# Shaping a nanobody against a DUF4406 protein

The target is a DUF4406 domain-containing protein from Bacillota.

Target sequence: MKNIVLCGSMKVKDEIIRIKDILERNGWNVFLPKECMEGLPKLIASRKHFERIINEDNPYILIVNATKNGIENYIGPNSFAEIAFAFFYNKKVYLLNDYYEPYLDELEGWNILPLKGNLDNIK

Starting nanobody, numbered sequentially along its chain: QVQLQESGGGLVQPGGSLRLSCAASGDISSFIFQGWYRQSPGKQRELVATIILEFFAAHVYSVKGRFTISRENAKNAWYLQMNSLKPEDTGVYYCHAFEESGRRSWGQGTQVTVSS

In silico complex, binder last:
Amino acid sequence: MKNIVLCGSMKVKDEIIRIKDILERNGWNVFLPKECMEGLPKLIASRKHFERIINEDNPYILIVNATKNGIENYIGPNSFAEIAFAFFYNKKVYLLNDYYEPYLDELEGWNILPLKGNLDNIK
Amino acid sequence: QVQLQESGGGLVQPGGSLRLSCAASGDISSFIFQGWYRQSPGKQRELVATIILEFFAAHVYSVKGRFTISRENAKNAWYLQMNSLKPEDTGVYYCHAFEESGRRSWGQGTQVTVSS
Repeated sequence: MKNIVLCGSMKVKDEIIRIKDILERNGWNVFLPKECMEGLPKLIASRKHFERIINEDNPYILIVNATKNGIENYIGPNSFAEIAFAFFYNKKVYLLNDYYEPYLDELEGWNILPLKGNLDNIK
Repeated sequence: QVQLQESGGGLVQPGGSLRLSCAASGDISSFIFQGWYRQSPGKQRELVATIILEFFAAHVYSVKGRFTISRENAKNAWYLQMNSLKPEDTGVYYCHAFEESGRRSWGQGTQVTVSS
């Protein structure tokens, strides 16, 4: 089946798990962030997640950009680094929601695709 | 806001080498990206190489194996070692940084000319 890697803060873990369950019911093989990396230093955990992005068989990338502290469509520094990394390796990259305004120029220019909540639009 | 200043550009023959330096006016530990872009006459500015977070260097295909980006945290600086230079590498080279806040910083540019 198609592989999909979820990226996002574990502070929105409940949403990540909900998205995982939906995608699995639709036949996706889902990889979660930090799943086996609990307790690792931040840089090492990020490196292992980058390795997953390039080593899995042609994965799709989904950024779970949930509201954080009242900020809609939030993308943190690590998630944005993952987007850039995936873009350089020519992966299909989707945002769960809409664009995060502070990074808009890059997200649009890199053709990162906003799902606006509709997981059926992953192609 | 952090200010960036390039140095190390110049005129060089094909096959030669140059080393570009970018000095930042402040601490670079919070940068998401720091890297190099170039602009040839009549073309859009394009990425050459970048470091993502502190650990992953990415180079565009046309310079892979010839150019090497590196970062020196203690000096708030990053570098582009350019070997085996070709006439198509001619252009203005800009250092670039992207901070966690979304702030983008650009240097003023340094000219690299590769001509026989």

All structures and binding outcomes here are computed predictions rather than measurements.

## Trial 1

The binder takes leucine in place of Phe98 and threonine in place of Ser101, both in CDR3. Phe98 rests against target Phe80, Tyr103 and Glu106, while Ser101 grazes target Pro102. Is the variant predicted to bind more strongly or more weakly than the starting design?

More strongly, and it becomes the baseline, the design on which further substitutions are made. Leu98 keeps Phe80 and Glu106, while binder Ile32 picks up Tyr103. A smaller side chain at 98 may let neighbouring loops settle, though either substitution could be responsible.

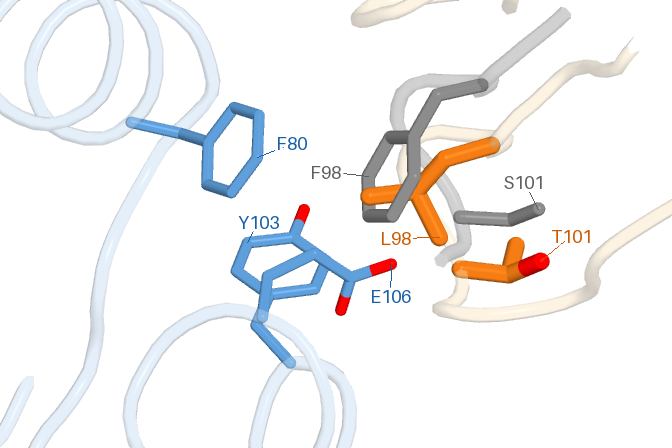
Leucine in place of Phe98 and threonine in place of Ser101, with old side chains gray, new ones orange, and target Phe80, Tyr103 and Glu106 blue. Each close-up shows one of several predicted models, with close polar atoms joined by dashes; the text goes by what most predictions agree on, which may be fewer bonds.

## Trial 2

Binder Phe33, in CDR1, touches target Phe80, Ala84 and Trp110, and Phe55, in CDR2, touches target Leu43 and Arg47. In what direction, if any, would isoleucine in place of Phe33 and glutamine in place of Phe55 move predicted binding?

Sharply downward, with no reliable bound structure. Removing both rings probably sacrifices hydrophobic packing at separate patches.

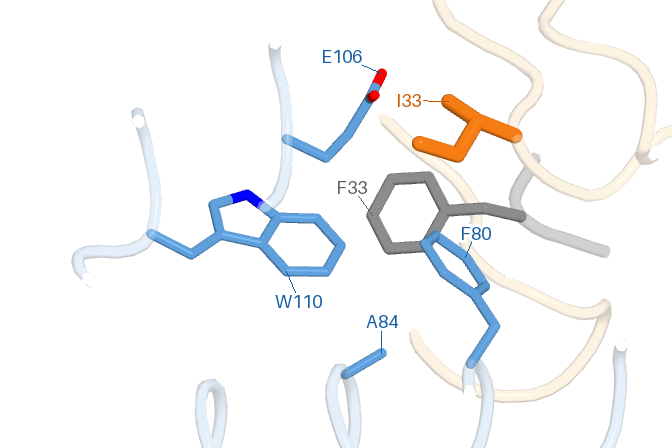
Isoleucine in place of Phe33, near target Phe80, Ala84 and Trp110.

## Trial 3

Next come valine in place of Thr50, tyrosine in place of Phe55 and proline in place of Thr101. On the target, Thr50 of CDR2 meets Phe88, Phe55 meets Leu43 and Arg47, and Thr101 brushes Pro102. Is the predicted effect beneficial, detrimental or neutral?

Detrimental, so the baseline stays. Val50 keeps Phe88 and Pro101 lies against target Pro102 and Tyr103, but Tyr55 finds no lasting partner. Its hydroxyl may be awkward to bury, and that loss may outweigh the gains in CDR3.

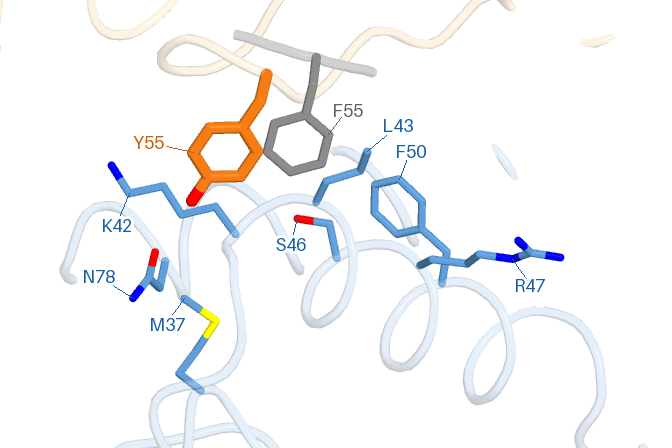
Tyrosine in place of Phe55, with target Leu43, Arg47 and Phe50.

## Trial 4

Binder Ile52, in CDR2, covers target Ala81 and Ala84, while Thr101 skims target Pro102. True or false: glutamate in place of Ile52 with alanine in place of Thr101 weakens predicted binding?

True, and greatly; the variant cannot be placed with confidence. A likely cause is burying a charge against alanines, whose methyl groups cannot compensate for it.

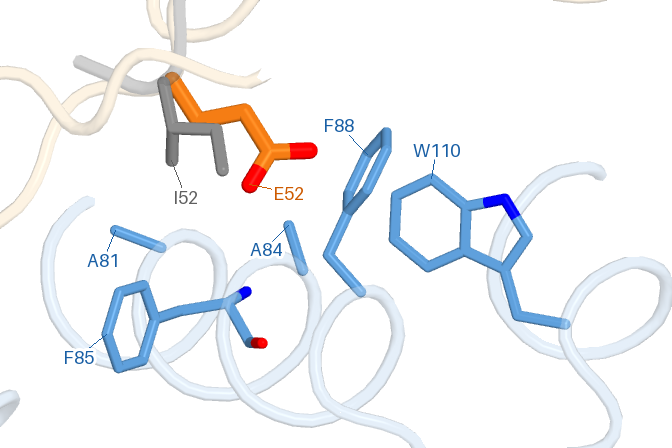
Glutamate in place of Ile52, overlaid on the baseline pose near target Ala81 and Ala84.

## Trial 5

This trial puts aspartate in place of Phe33 and glutamine in place of Arg104. Phe33 contacts target Phe80, Ala84 and Trp110. Arg104, in CDR3, hydrogen-bonds to the backbone of target Pro102 and forms salt bridges with Asp105 and Glu106. Is the modelled binder stronger or weaker?

Far weaker, with no dependable pose. Aspartate brings charge to a hydrophobic patch and neutral glutamine cannot form salt bridges, so either could be the cause.

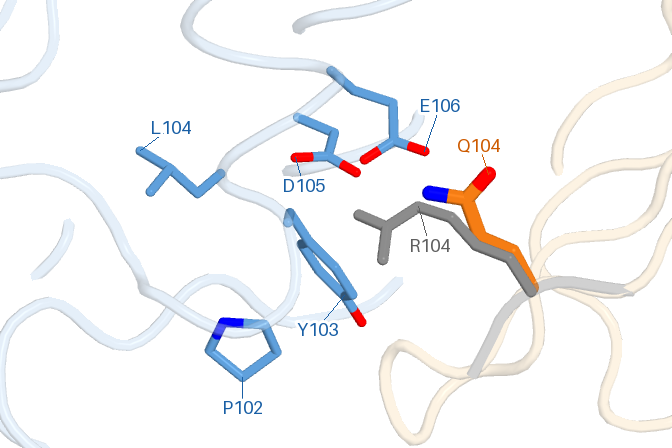
Glutamine in place of Arg104, overlaid on the baseline pose near target Pro102, Asp105 and Glu106.

## Trial 6

The binder receives isoleucine in place of Thr50, arginine in place of Gly102 and proline in place of Arg104. Thr50 touches target Phe88, Gly102 in CDR3 just reaches target Pro102 and Tyr103, and Arg104 pairs with target Asp105 and Glu106. Which way, if any, does predicted binding move?

Steeply downward, leaving the pose uncertain. An arginine nearby apparently cannot stand in for Arg104 here, and proline may also distort the loop.

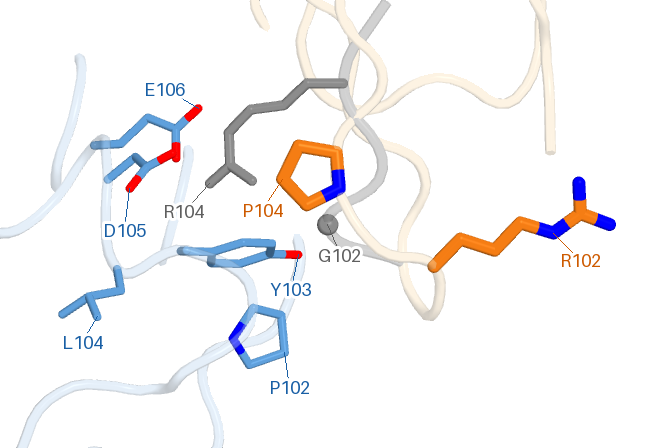
Proline in place of Arg104 and arginine in place of Gly102, with target Pro102, Asp105 and Glu106.

## Trial 7

Consider tyrosine in place of Phe33, proline in place of Ile52 and tryptophan in place of Phe55. Phe33 meets target Phe80, Ala84 and Trp110; Ile52 meets target Ala81 and Ala84; Phe55 meets target Leu43 and Arg47. Would you call the computed effect beneficial, detrimental or neutral?

Strongly detrimental, and no convincing complex emerges. Proline may bend CDR2 out of shape, but the three effects cannot be separated.

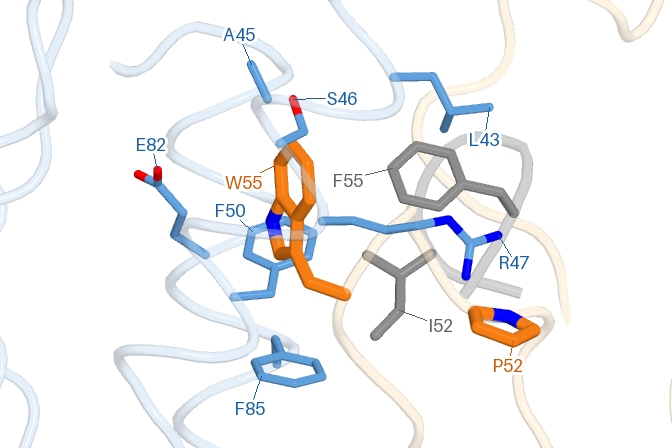
Tryptophan in place of Phe55 and proline in place of Ile52, overlaid on the baseline pose near target Leu43, Arg47, Phe50 and Phe85.

## Trial 8

Binder Ile32, in CDR1, sits against target Pro77, Phe80 and Tyr103, and Ala58, in CDR2, against target Phe88. True or false: phenylalanine in place of Ile32 with leucine in place of Ala58 weakens predicted binding?

False: predicted binding strengthens, and both join the baseline. Phe32 keeps the same partners, while Leu58 spans target Ala84, Phe85 and Phe88. Framework Leu47 also reaches target Trp110, although some contacts elsewhere lapse. The larger hydrophobic side chains plausibly cover this nonpolar surface more fully.

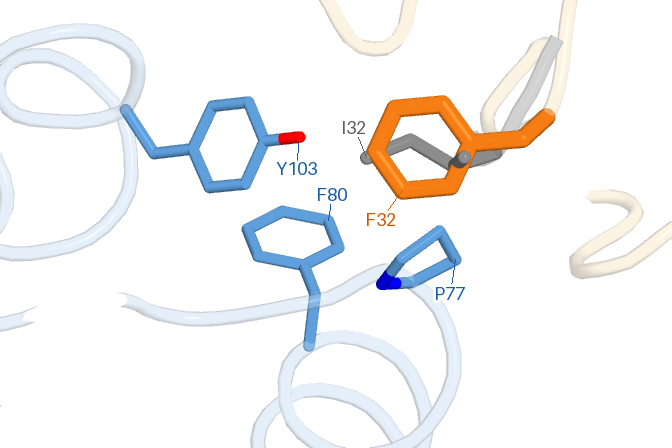
Phenylalanine in place of Ile32, with target Pro77, Phe80 and Tyr103.

## Trial 9

Now take threonine in place of Gln34, valine in place of Leu98 and lysine in place of Glu100. Gln34, in CDR1, has no regular target partner. In CDR3, Leu98 touches target Phe80 and Tyr103, and Glu100 rests on target Pro77 and makes a backbone hydrogen bond with Tyr103. Is binding expected to be stronger or weaker?

Much weaker, with no trustworthy placement. Valine may be too short, or the charge reversal may unsettle CDR3.

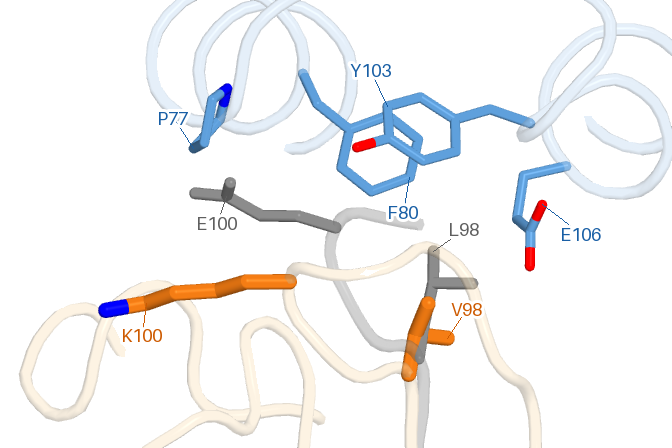
Lysine in place of Glu100 and valine in place of Leu98, overlaid on the baseline pose near target Pro77, Phe80 and Tyr103.

## Trial 10

This variant has tryptophan in place of Phe55, leucine in place of Phe56 and methionine in place of Leu98. Phe55 now touches only target Leu43, its CDR2 neighbour Phe56 touches target Leu43, Arg47, Phe50 and Phe85, and Leu98 touches target Phe80 and Tyr103. In what direction, if any, does computed binding shift?

Upward, and all three enter the baseline. Trp55 covers Leu43, Arg47 and Phe50, Leu56 fits against target Phe50, Ala81 and Phe85, and Met98 retains its predecessor's partners. A broad ring beside a smaller side chain may share this surface better than two phenylalanines. Evidently tryptophan at 55, also present in trial 7, can be accommodated.

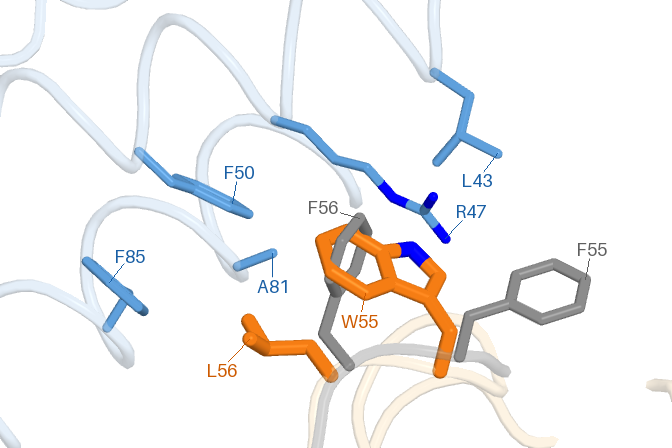
Leucine in place of Phe56 and tryptophan in place of Phe55, with target Leu43, Arg47, Phe50, Ala81 and Phe85.

## Trial 11

Binder Leu56 contacts target Phe50, Ala81 and Phe85, while Arg104 bonds to the backbone of target Pro102, leans on Asp105 and pairs with Glu106. Is isoleucine in place of Leu56 with leucine in place of Arg104 predicted to be beneficial, detrimental or neutral?

Very detrimental, with no clear binding mode. Leucine cannot supply arginine's polar bonds, which probably matters more than the altered branching at 56.

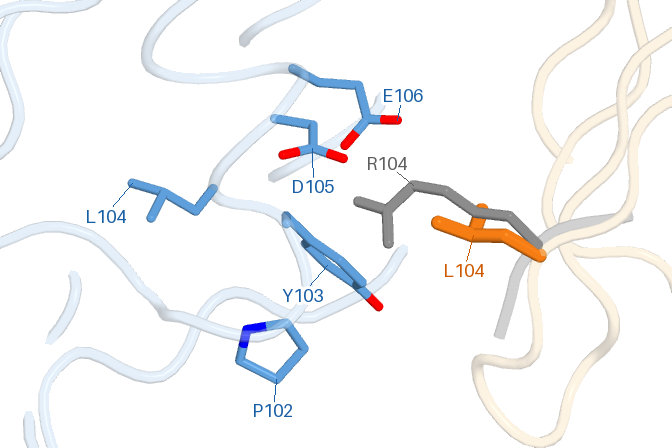
Leucine in place of Arg104, overlaid on the baseline pose near target Pro102, Asp105 and Glu106.

## Trial 12

Binder Phe32 lies against target Pro77, Phe80 and Tyr103, and Leu56 against target Phe50, Ala81 and Phe85. True or false: tyrosine in place of Phe32 with phenylalanine in place of Leu56 weakens modelled binding?

True, by a wide margin, and the pose is unresolved. The hydroxyl may be hard to bury, or Phe56, acceptable earlier, may now crowd Trp55.

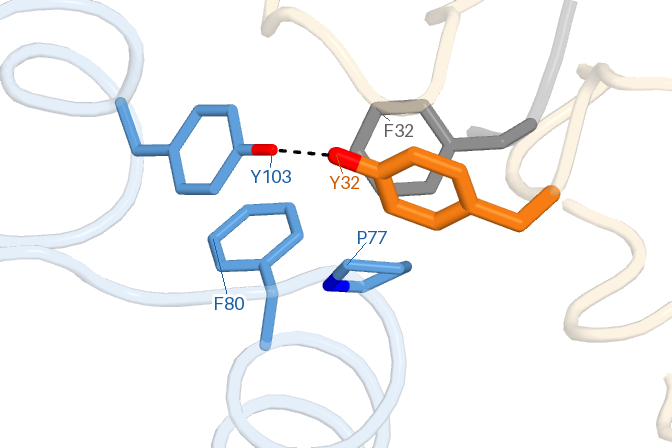
Tyrosine in place of Phe32, with target Pro77, Phe80 and Tyr103.

## Trial 13

Here the binder carries tryptophan in place of Phe33, proline in place of Leu58 and alanine in place of Gly102. Phe33 meets target Phe80, Glu106 and Trp110; Leu58 meets target Ala84, Phe85 and Phe88; Gly102 grazes target Pro102 and Tyr103. Is the predicted binder stronger or weaker?

Far weaker, without a credible complex to inspect. Tryptophan may overfill its site, while proline could disrupt the backbone and forfeit leucine's reach.

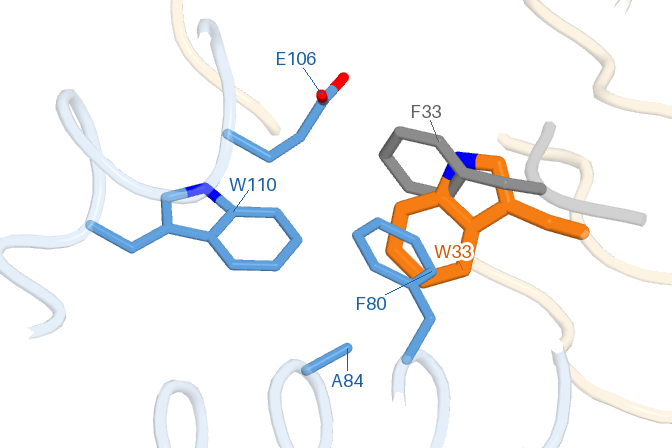
Tryptophan in place of Phe33, with target Phe80, Glu106 and Trp110.

## Trial 14

Binder Leu56 touches target Phe50, Ala81 and Phe85, and Arg104 engages target Pro102, Asp105 and Glu106. Which way, if any, would phenylalanine in place of Leu56 and histidine in place of Arg104 move predicted binding?

A long way down, with no settled pose. Histidine is shorter and mostly uncharged, so it probably loses the salt bridge; bulk at 56 may contribute too.

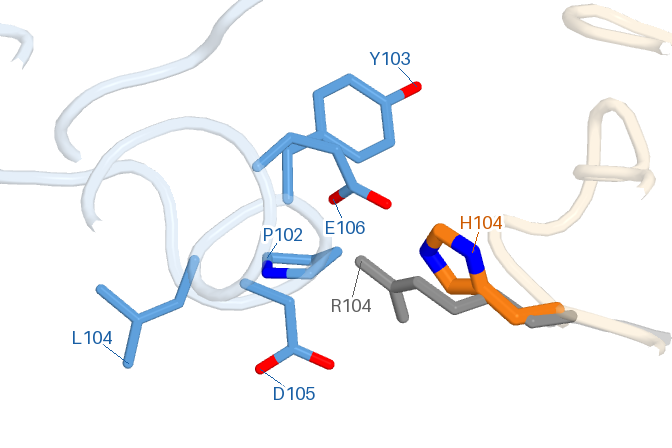
Histidine in place of Arg104, overlaid on the baseline pose near target Pro102, Asp105 and Glu106.

## Trial 15

In CDR2, Leu53 rests on target Pro77, Asn78 and Ala81, and Leu56 on target Phe50, Ala81 and Phe85. Is valine in place of Leu53 with phenylalanine in place of Leu56 expected to be beneficial, detrimental or neutral?

Heavily detrimental. Val53 keeps only Pro77, Phe56 keeps only Phe50, and binder Leu47 loses target Trp110. Both new residues are hydrophobic, which suggests that shape matters here too.

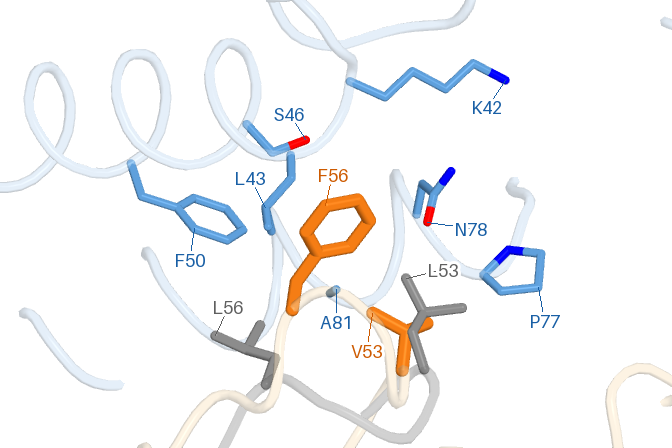
Phenylalanine in place of Leu56 and valine in place of Leu53, with the baseline overlaid on the new pose near target Phe50, Pro77 and Ala81.

## Trial 16

Binder Phe33 contacts target Phe80, Glu106 and Trp110, and Arg104 holds target Pro102, Asp105 and Glu106. True or false: serine in place of Phe33 with leucine in place of Arg104 weakens computed binding?

True, severely, and no pose is reliable. The variant probably gives up aromatic packing and a salt bridge together.

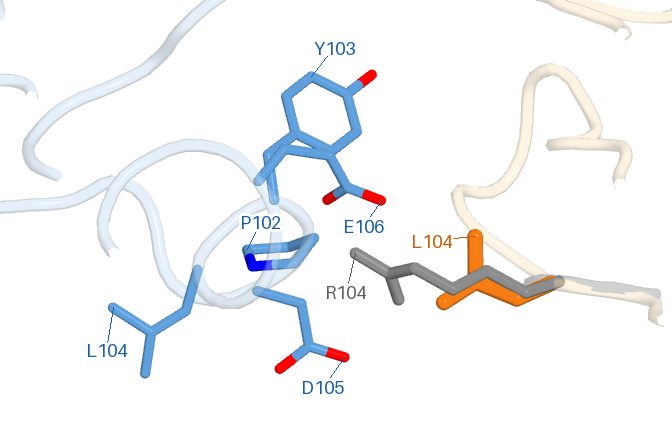
Leucine in place of Arg104, overlaid on the baseline pose beside target Pro102 through Glu106.

## Trial 17

Binder Leu58 covers target Ala84, Phe85 and Phe88, while Arg104 meets target Pro102, Asp105 and Glu106. With glutamate in place of Leu58 and glutamine in place of Arg104, is predicted binding stronger or weaker?

Much weaker, with the placement in doubt. The likely trouble is charge added at a nonpolar patch and removed where it has a partner.

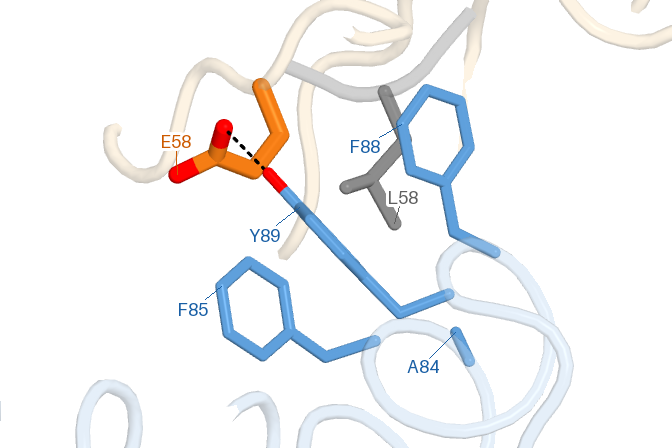
Glutamate in place of Leu58, with target Ala84, Phe85 and Phe88.

## What the predictions favor

The best design is the baseline from trial 10: QVQLQESGGGLVQPGGSLRLSCAASGDISSFFFQGWYRQSPGKQRELVATIILEWLALHVYSVKGRFTISRENAKNAWYLQMNSLKPEDTGVYYCHAMEETGRRSWGQGTQVTVSS

It differs from the start at Phe32, Trp55, Leu56, Leu58, Met98 and Thr101. It is predicted to bind far better, though its interface is modelled with only moderate confidence.

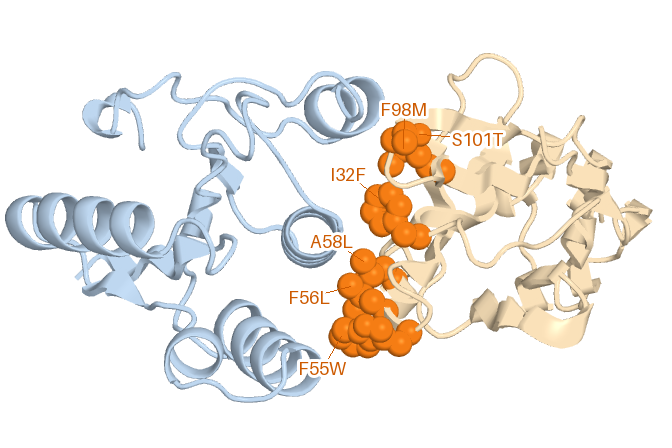
The final complex, with the target pale blue, the binder pale orange and side chains that differ from the start as orange spheres.

Every trial combines substitutions, so preferences at single positions are inferences. The predictions favor close hydrophobic coverage of the target's helices. Binder Phe32, Phe33 and flexible Met98 surround target Phe80. Aliphatic Ile52, Leu53 and Leu56 gather over target Ala81, and the broad ring of Trp55 covers target Leu43, Arg47 and Phe50. Binder Leu58 joins Thr50 and framework Leu47 and Val60 around target Phe88.

They also favor polar anchors in CDR3: Glu100 hydrogen-bonds with target Tyr74 and Tyr103, and the long, positive Arg104 pairs with target Glu106.

Every variant that replaces binder Phe33 or Arg104 is predicted to bind far worse, so both are best kept. The predictions also argue against acids or proline at binder positions 52 and 58, tyrosine at 32 or 55, shorter side chains such as valine at 53 or 98, lysine at 100, and phenylalanine at 56 once tryptophan occupies 55.